Student: The target is the small subunit of a glycerol dehydratase reactivation factor from Fusobacteriaceae, and the binder is a nanobody.

Target: MDNRPNITLFCSDNIDREYINEILWGIEEEEIPYLLKIVPSKEVVKENYVSGTLEIGIGVLENGDALLTTRKYDKEYIQKANIFVEKNKLRDLGSNGARLVKGLPLR

Starting design: QVQLVESGGGLVQAGGSLRLSCAASGLTFSDGASGWFRQAPGKEREFVAAIGPTGRTKYADSVKGRFTISRDNSKNTQYLQMNSLKPEDTAVYYCAANEEGRYNPNGEFDYWGQGTQVTVSS

Co-folded model of the target and the binder:
Amino acid sequence: MDNRPNITLFCSDNIDREYINEILWGIEEEEIPYLLKIVPSKEVVKENYVSGTLEIGIGVLENGDALLTTRKYDKEYIQKANIFVEKNKLRDLGSNGARLVKGLPLR
Amino acid sequence: QVQLVESGGGLVQAGGSLRLSCAASGLTFSDGASGWFRQAPGKEREFVAAIGPTGRTKYADSVKGRFTISRDNSKNTQYLQMNSLKPEDTAVYYCAANEEGRYNPNGEFDYWGQGTQVTVSS
């Protein structure tokens, strides 16, 4: 069985895990594998969370912006939500990451 | 080094209950996905229950409503409460967990325990 994650999340190490749980919950509801890495803020760059064979990723920046993107998307993100002031959008951002993996319409 | 140690197995009559425990060292349950699998003689190992990093649970259809997975983060231990046990629940039960930060709902876990025998007599 392939144990590779379908979504990689890099989260800046100044962010408490509880602030991104809604994002993770959205992915888990879609039953898609992910790998979360807590890293120094300067390492939360698109080249890291959508590198190699990692097609879909989420970066949570030092300022709380959660950016959903794909490796081949030519702009910085497809969808953005700030974890502090846009909490009601976080579940959908996570589920949309999973829906990109599945090839389903975004919410 | 990651170790998962199951306990709580044994012999029980049909209709009875058991609670399995799995204590972890070298890994933290609250940061990753973990679960329970079982294997009866001559059969393939099968999924029983899992709990994800956010606390969401999943169950095999054969155990829904009878089994409950939970964890106690203060003790770094996960549990499987098994009620209304049937002879077909007889199996070796395995604790499984992913590396911290990894969620995989499809039974592809990084680490496994040695197993604990559950025998349900009629």

Where is the site?

Tutor: It spans the target's helical residues between R17 and E29, a loop from E31 to P33, the strand Y34 to L36, and N3 and P5 near the N-terminus. Numbering is sequential along each chain, with no antibody scheme. All structures and changes in binding here are computed, not measured.

Student: What happens to binding in the variant with the binder edits R56L, G101V and Y103M?

Tutor: It likely falls sharply. In the starting design, R56 in CDR2 rests against the target's E29. In CDR3, G101 and Y103 form backbone hydrogen bonds with the target's L36 and Y34. The variant has no reliable pose, so no single edit can be blamed.

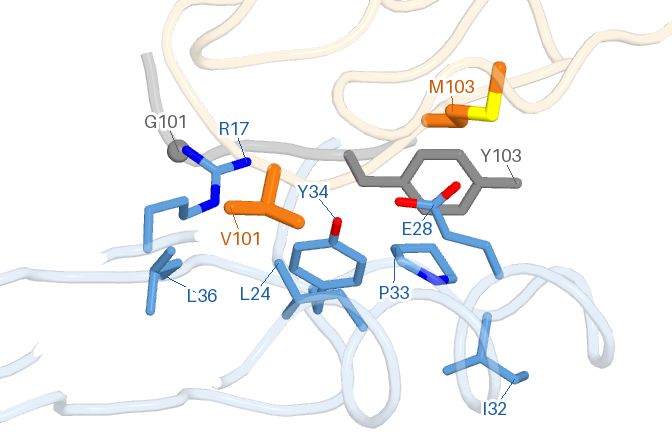
Y103M and G101V laid onto the earlier pose near the target's Y34 and L36, with old side chains gray, new ones orange and target residues blue. Here and below, any dashes link polar atoms that lie close in one sampled model; the discussion ignores those that don't recur across predictions.

Student: What is the net effect of Y103H with E108K?

Tutor: A predicted loss, with no dependable pose. The binder's Y103 lies against the target's E28, I32 and Y34, and its E108 against M1 and D2. A smaller ring or the reversed charge could be responsible.

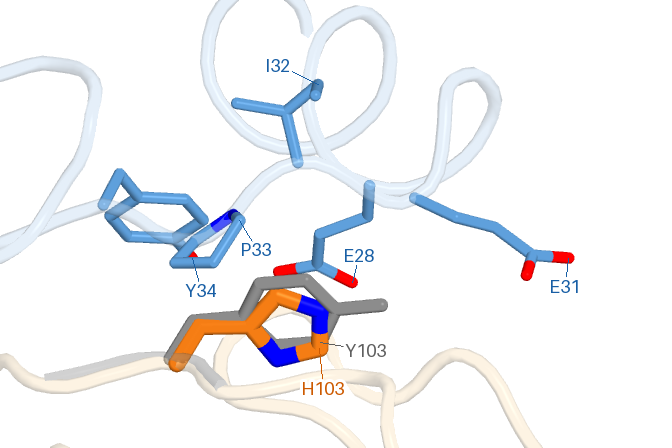
Y103H near the target's E28, I32 and Y34.

Student: P53R, R56F and Y103W: good idea or bad for binding?

Tutor: Bad; predicted binding plunges, and the pose is uncertain. The binder's P53 only grazes the target's R17, E28 and Y34. Arginine there might repel R17, while phenylalanine at 56 removes a positive charge beside the target's E29.

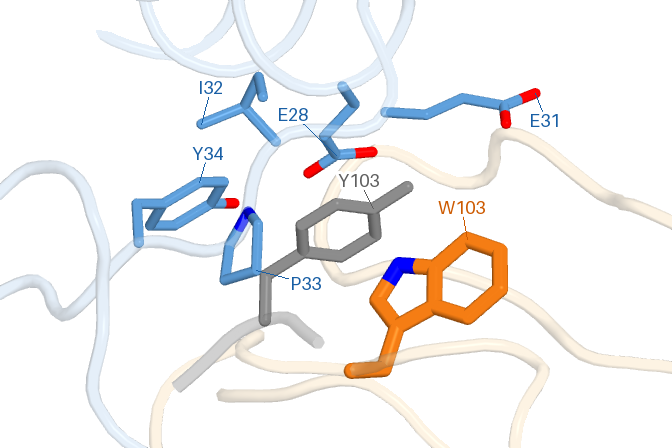
Y103W laid onto the earlier pose near the target's E28 and Y34.

Student: How do R102L and P105I change affinity?

Tutor: They probably raise it greatly, making this the best design so far. In CDR3, R102 hydrogen-bonds to the backbone of the target's N3, whereas leucine packs against that residue. I105 gives up proline's contacts with the target's E31 and P33, and the binder's T54 gains contact with N21. Removing proline may let the loop settle differently, but the contacts don't readily explain so large a gain.

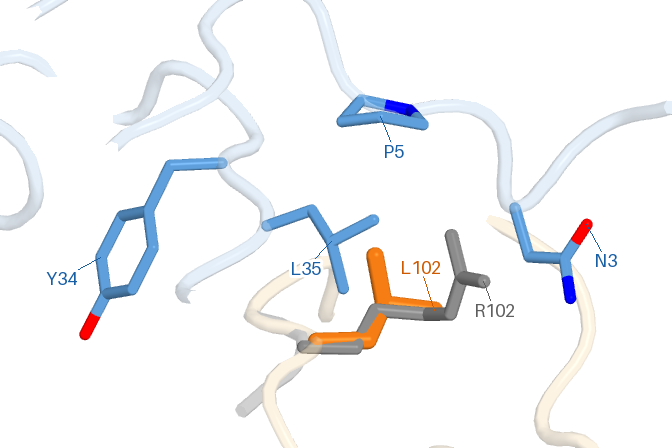
R102L near the target's N3 and P5.

Student: What do A33S and I105P do to affinity?

Tutor: They are predicted to reduce it. The binder's position 33, in CDR1, makes no lasting contact either way. The restored proline meets the target's E31, I32 and P33, but the binder's T54 loses N21 and its R56 loses E28 and E29. Local contact may come at CDR2's expense, though A33S could contribute.

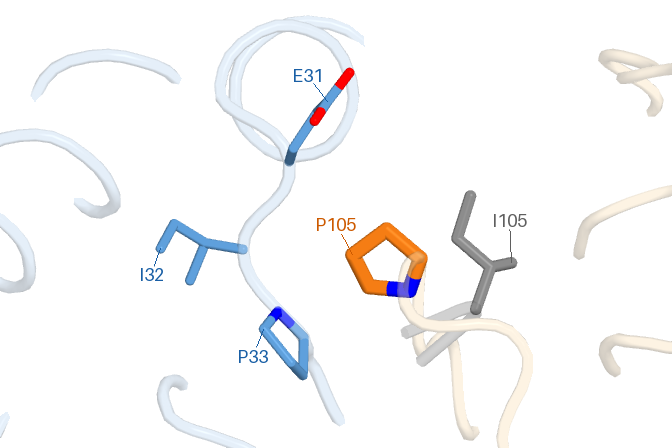
I105P near the target's E31, I32 and P33.

Student: Do P53D and T54R bring stronger binding than the best design so far?

Tutor: No, modelled binding weakens greatly, and no clear pose emerges. The binder's P53 has a backbone hydrogen bond to the target's R17. Its T54 nestles against N21, L24, W25 and E28, hydrogen-bonding to E28. Arginine may be too long for that spot.

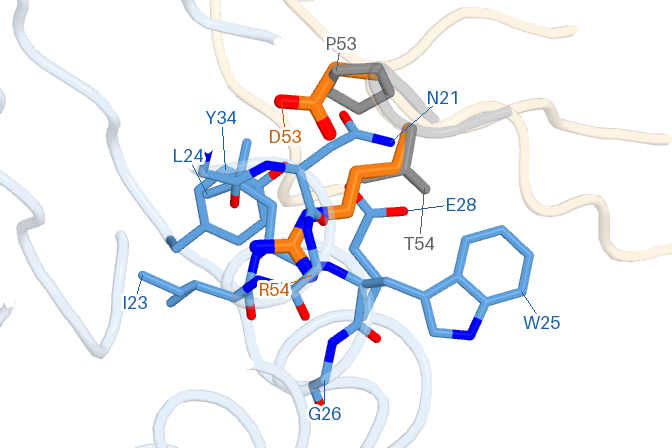
T54R and P53D laid onto the earlier pose near the target's L24, W25 and E28.

Student: What happens to binding with S30R, G52P and L102M?

Tutor: It likely drops steeply, with no trustworthy pose. The binder's S30 has a backbone hydrogen bond to the target's R17, G52 brushes E28, and L102 touches N3. Arginine could repel R17, or proline could distort CDR2.

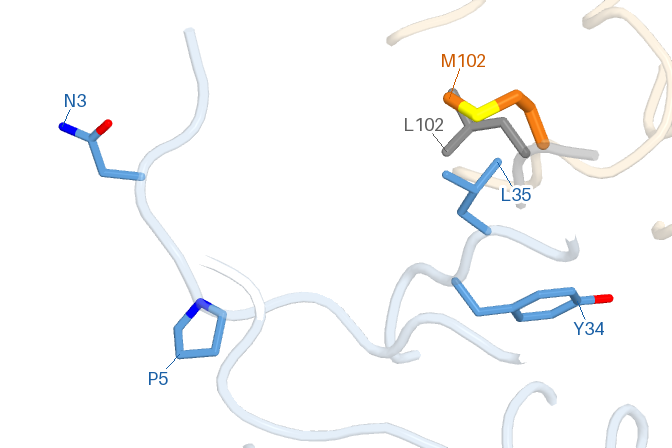
L102M near the target's N3 and P5.

Student: What is the net effect of G101I and G107M?

Tutor: A large predicted loss, leaving the pose unresolved. The binder's G107 has no regular contact, but its G101 pairs backbone to backbone with the target's L36. A branched side chain may obstruct that pairing, which would also fit the G101V variant.

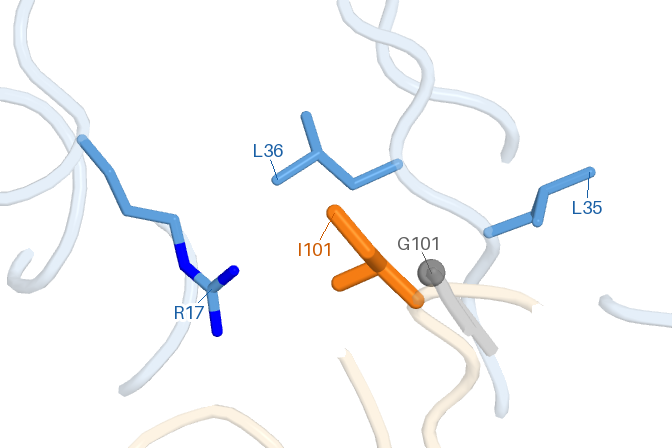
G101I near the target's R17, L35 and L36.

Student: Are P53F and L102S a good idea?

Tutor: No, expected affinity falls a long way, with no settled pose. Phenylalanine puts a bulky ring where the binder meets the target's R17, and serine removes most of the side chain resting on the target's N3. Either could matter.

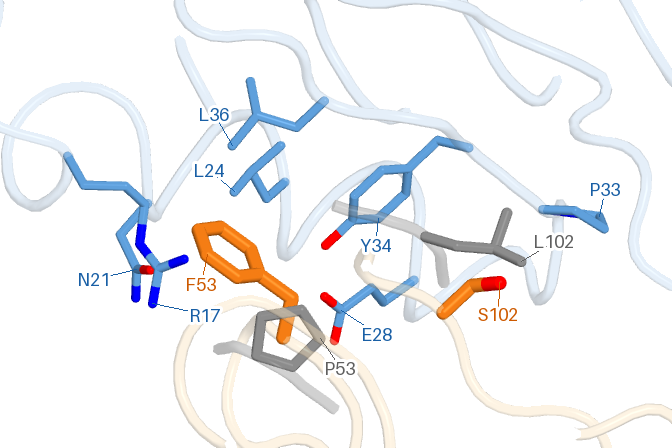
P53F and L102S laid onto the earlier pose near the target's R17 and Y34.

Student: How do Y103W and D110S change affinity?

Tutor: They probably lower it greatly, and the pose is doubtful. The binder's D110 only skims the target's N3, while its Y103 lies against E28 and Y34. Both variants carrying Y103W fare badly, suggesting that the double ring is too large.

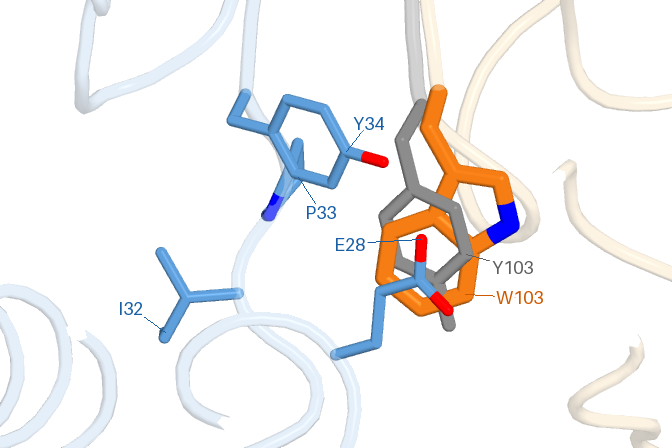
Y103W near the target's E28, P33 and Y34.

Student: What do G55S, Y103F and N104S do to affinity?

Tutor: They reduce it heavily in the prediction, with no convincing pose. The binder's G55 grazes the target's W25, and its N104 sits against N3 and P33. Phenylalanine at 103 removes a hydroxyl from the ring beside the target's E28. Lost polarity might matter, but so might either serine.

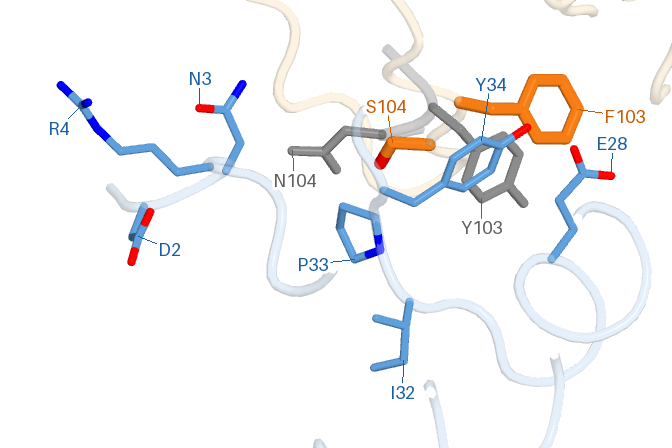
Y103F and N104S near the target's N3, P33 and Y34.

Student: Do L102R and E108G strengthen binding?

Tutor: No, computed binding is far weaker. Arginine regains its hydrogen bond to the backbone of the target's N3, and G108 forms a backbone hydrogen bond to N3, which glutamate hardly reaches. The binder's T54 loses the target's N21. The added bonds don't explain the drop, which favors leucine at 102 unless the extra glycine is responsible.

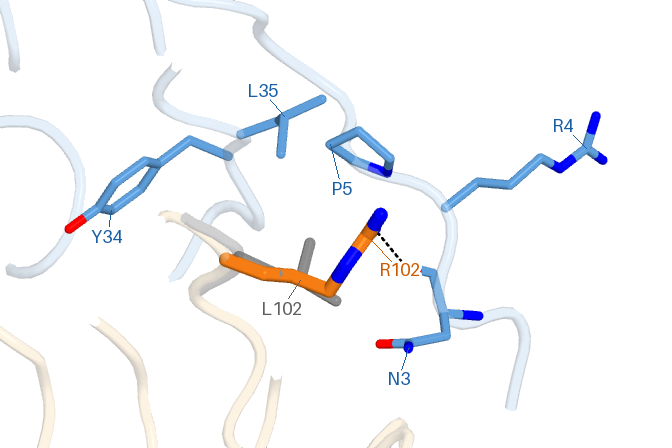
L102R near the target's N3 and P5.

Student: What happens to binding with P53I, E99R and Y103H?

Tutor: It likely goes up, and this becomes the best design so far. I53 trades a backbone hydrogen bond to the target's R17 for nonpolar contact with Y34. R99, in CDR3, reaches the backbone of the target's N3, where glutamate has no steady contact. H103 keeps tyrosine's contacts with E28 and Y34, including the backbone pairing, so histidine is tolerated here despite the earlier loss alongside E108K.

The binder's T54 also gains a hydrogen bond to the target's W25 while losing N21. Its R56 forms a salt bridge with E29 but nears the target's like-charged R91. No edit can take sole credit.

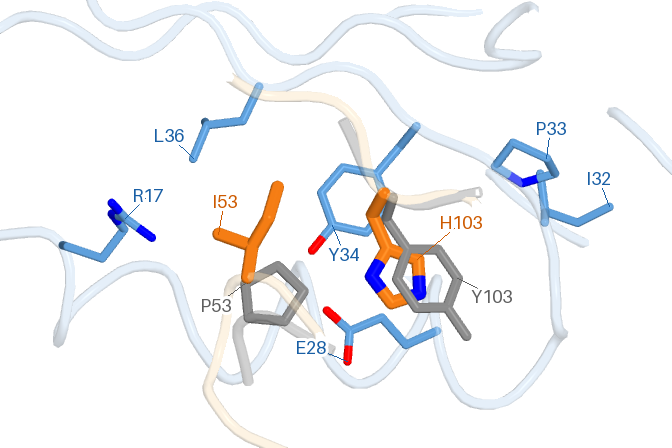
Y103H and P53I near the target's R17, E28 and Y34.

Student: What is the net effect of G101W and N104F?

Tutor: A heavy predicted loss, with no credible pose. Tryptophan may crowd the backbone pairing with the target's L36, as suspected for valine and isoleucine. Phenylalanine also cannot make the side-chain hydrogen bonds available to the binder's N104, which bonds to the target's N3.

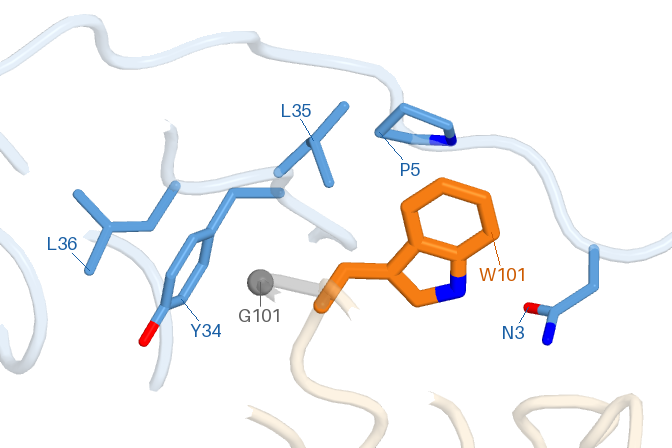
G101W laid onto the earlier pose near the target's L35 and L36.

Student: I53L and H103K: good idea or bad?

Tutor: Bad; modelled affinity drops sharply, and no firm pose appears. Both original side chains lie against the target's Y34. Leucine branches differently from isoleucine, and lysine replaces a flat ring with a flexible chain, so either may fit less well.

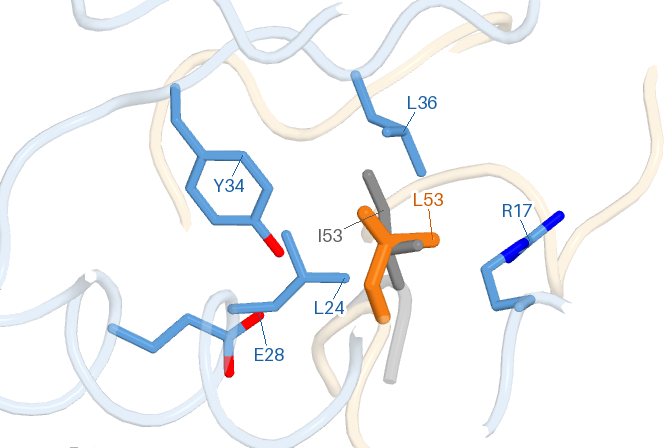
I53L near the target's L24, E28 and Y34.

Student: How do T54S and R56H change affinity?

Tutor: They probably raise it, and both are kept. S54 retains threonine's contacts with the target's L24 and W25 and its hydrogen bond to E28, losing the bond to W25 but adding backbone bonds to N21 and E28. H56 gives up the salt bridge with the target's E29, yet rests against W25, E28 and E29 without a like charge beside R91. The binder's I53 gains contact with L24 and a backbone bond to E28, while its N98 and R99 lose their bonds to N3. Smaller side chains may let CDR2 sit closer to the helix.

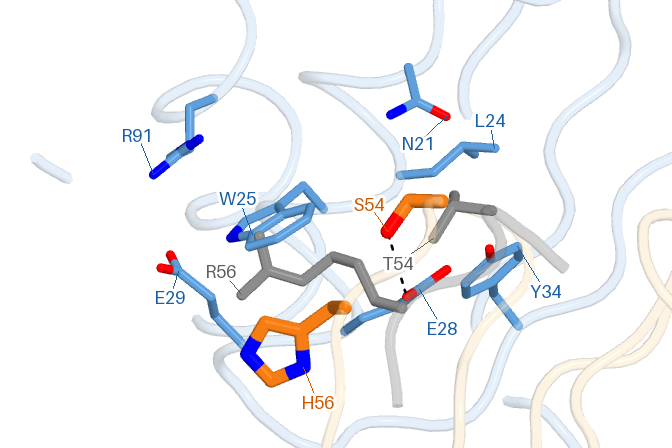
T54S and R56H near the target's W25, E28, E29 and R91.

Student: Which design is best overall?

Tutor: That last variant, carrying P53I, T54S, R56H, E99R, R102L, Y103H and P105I. It is predicted to bind far better than the start, with a confidently modelled interface.

Final design: QVQLVESGGGLVQAGGSLRLSCAASGLTFSDGASGWFRQAPGKEREFVAAIGISGHTKYADSVKGRFTISRDNSKNTQYLQMNSLKPEDTAVYYCAANREGLHNINGEFDYWGQGTQVTVSS

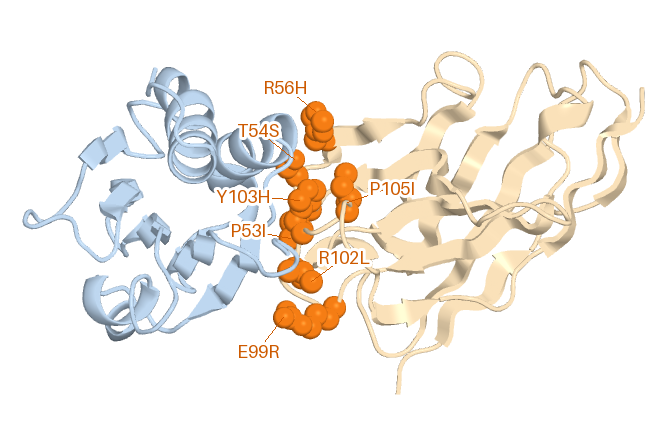
The whole final complex, with the target pale blue, the binder pale orange and side chains that differ from the start as orange spheres.

Student: What does this target want from a binder?

Tutor: The predictions favor a CDR3 that pairs with the target's strand: glycine at 101 opposite L36, and histidine or tyrosine at 103 opposite Y34. Around these, they favor leucine at 102 by the target's P5, asparagine at 104 by N3 and P33, and isoleucine over proline at 105.

Against the target's helix, they favor isoleucine at 53, a small hydroxyl side chain at 54 for E28, and histidine at 56 beside W25. The binder's D31 and K58 supply salt bridges to the target's R17 and E31.

They disfavor larger side chains at 101, tryptophan at 103, arginine at 54, and charged or aromatic residues at 53. Since every variant combines edits, each of these preferences is an inference.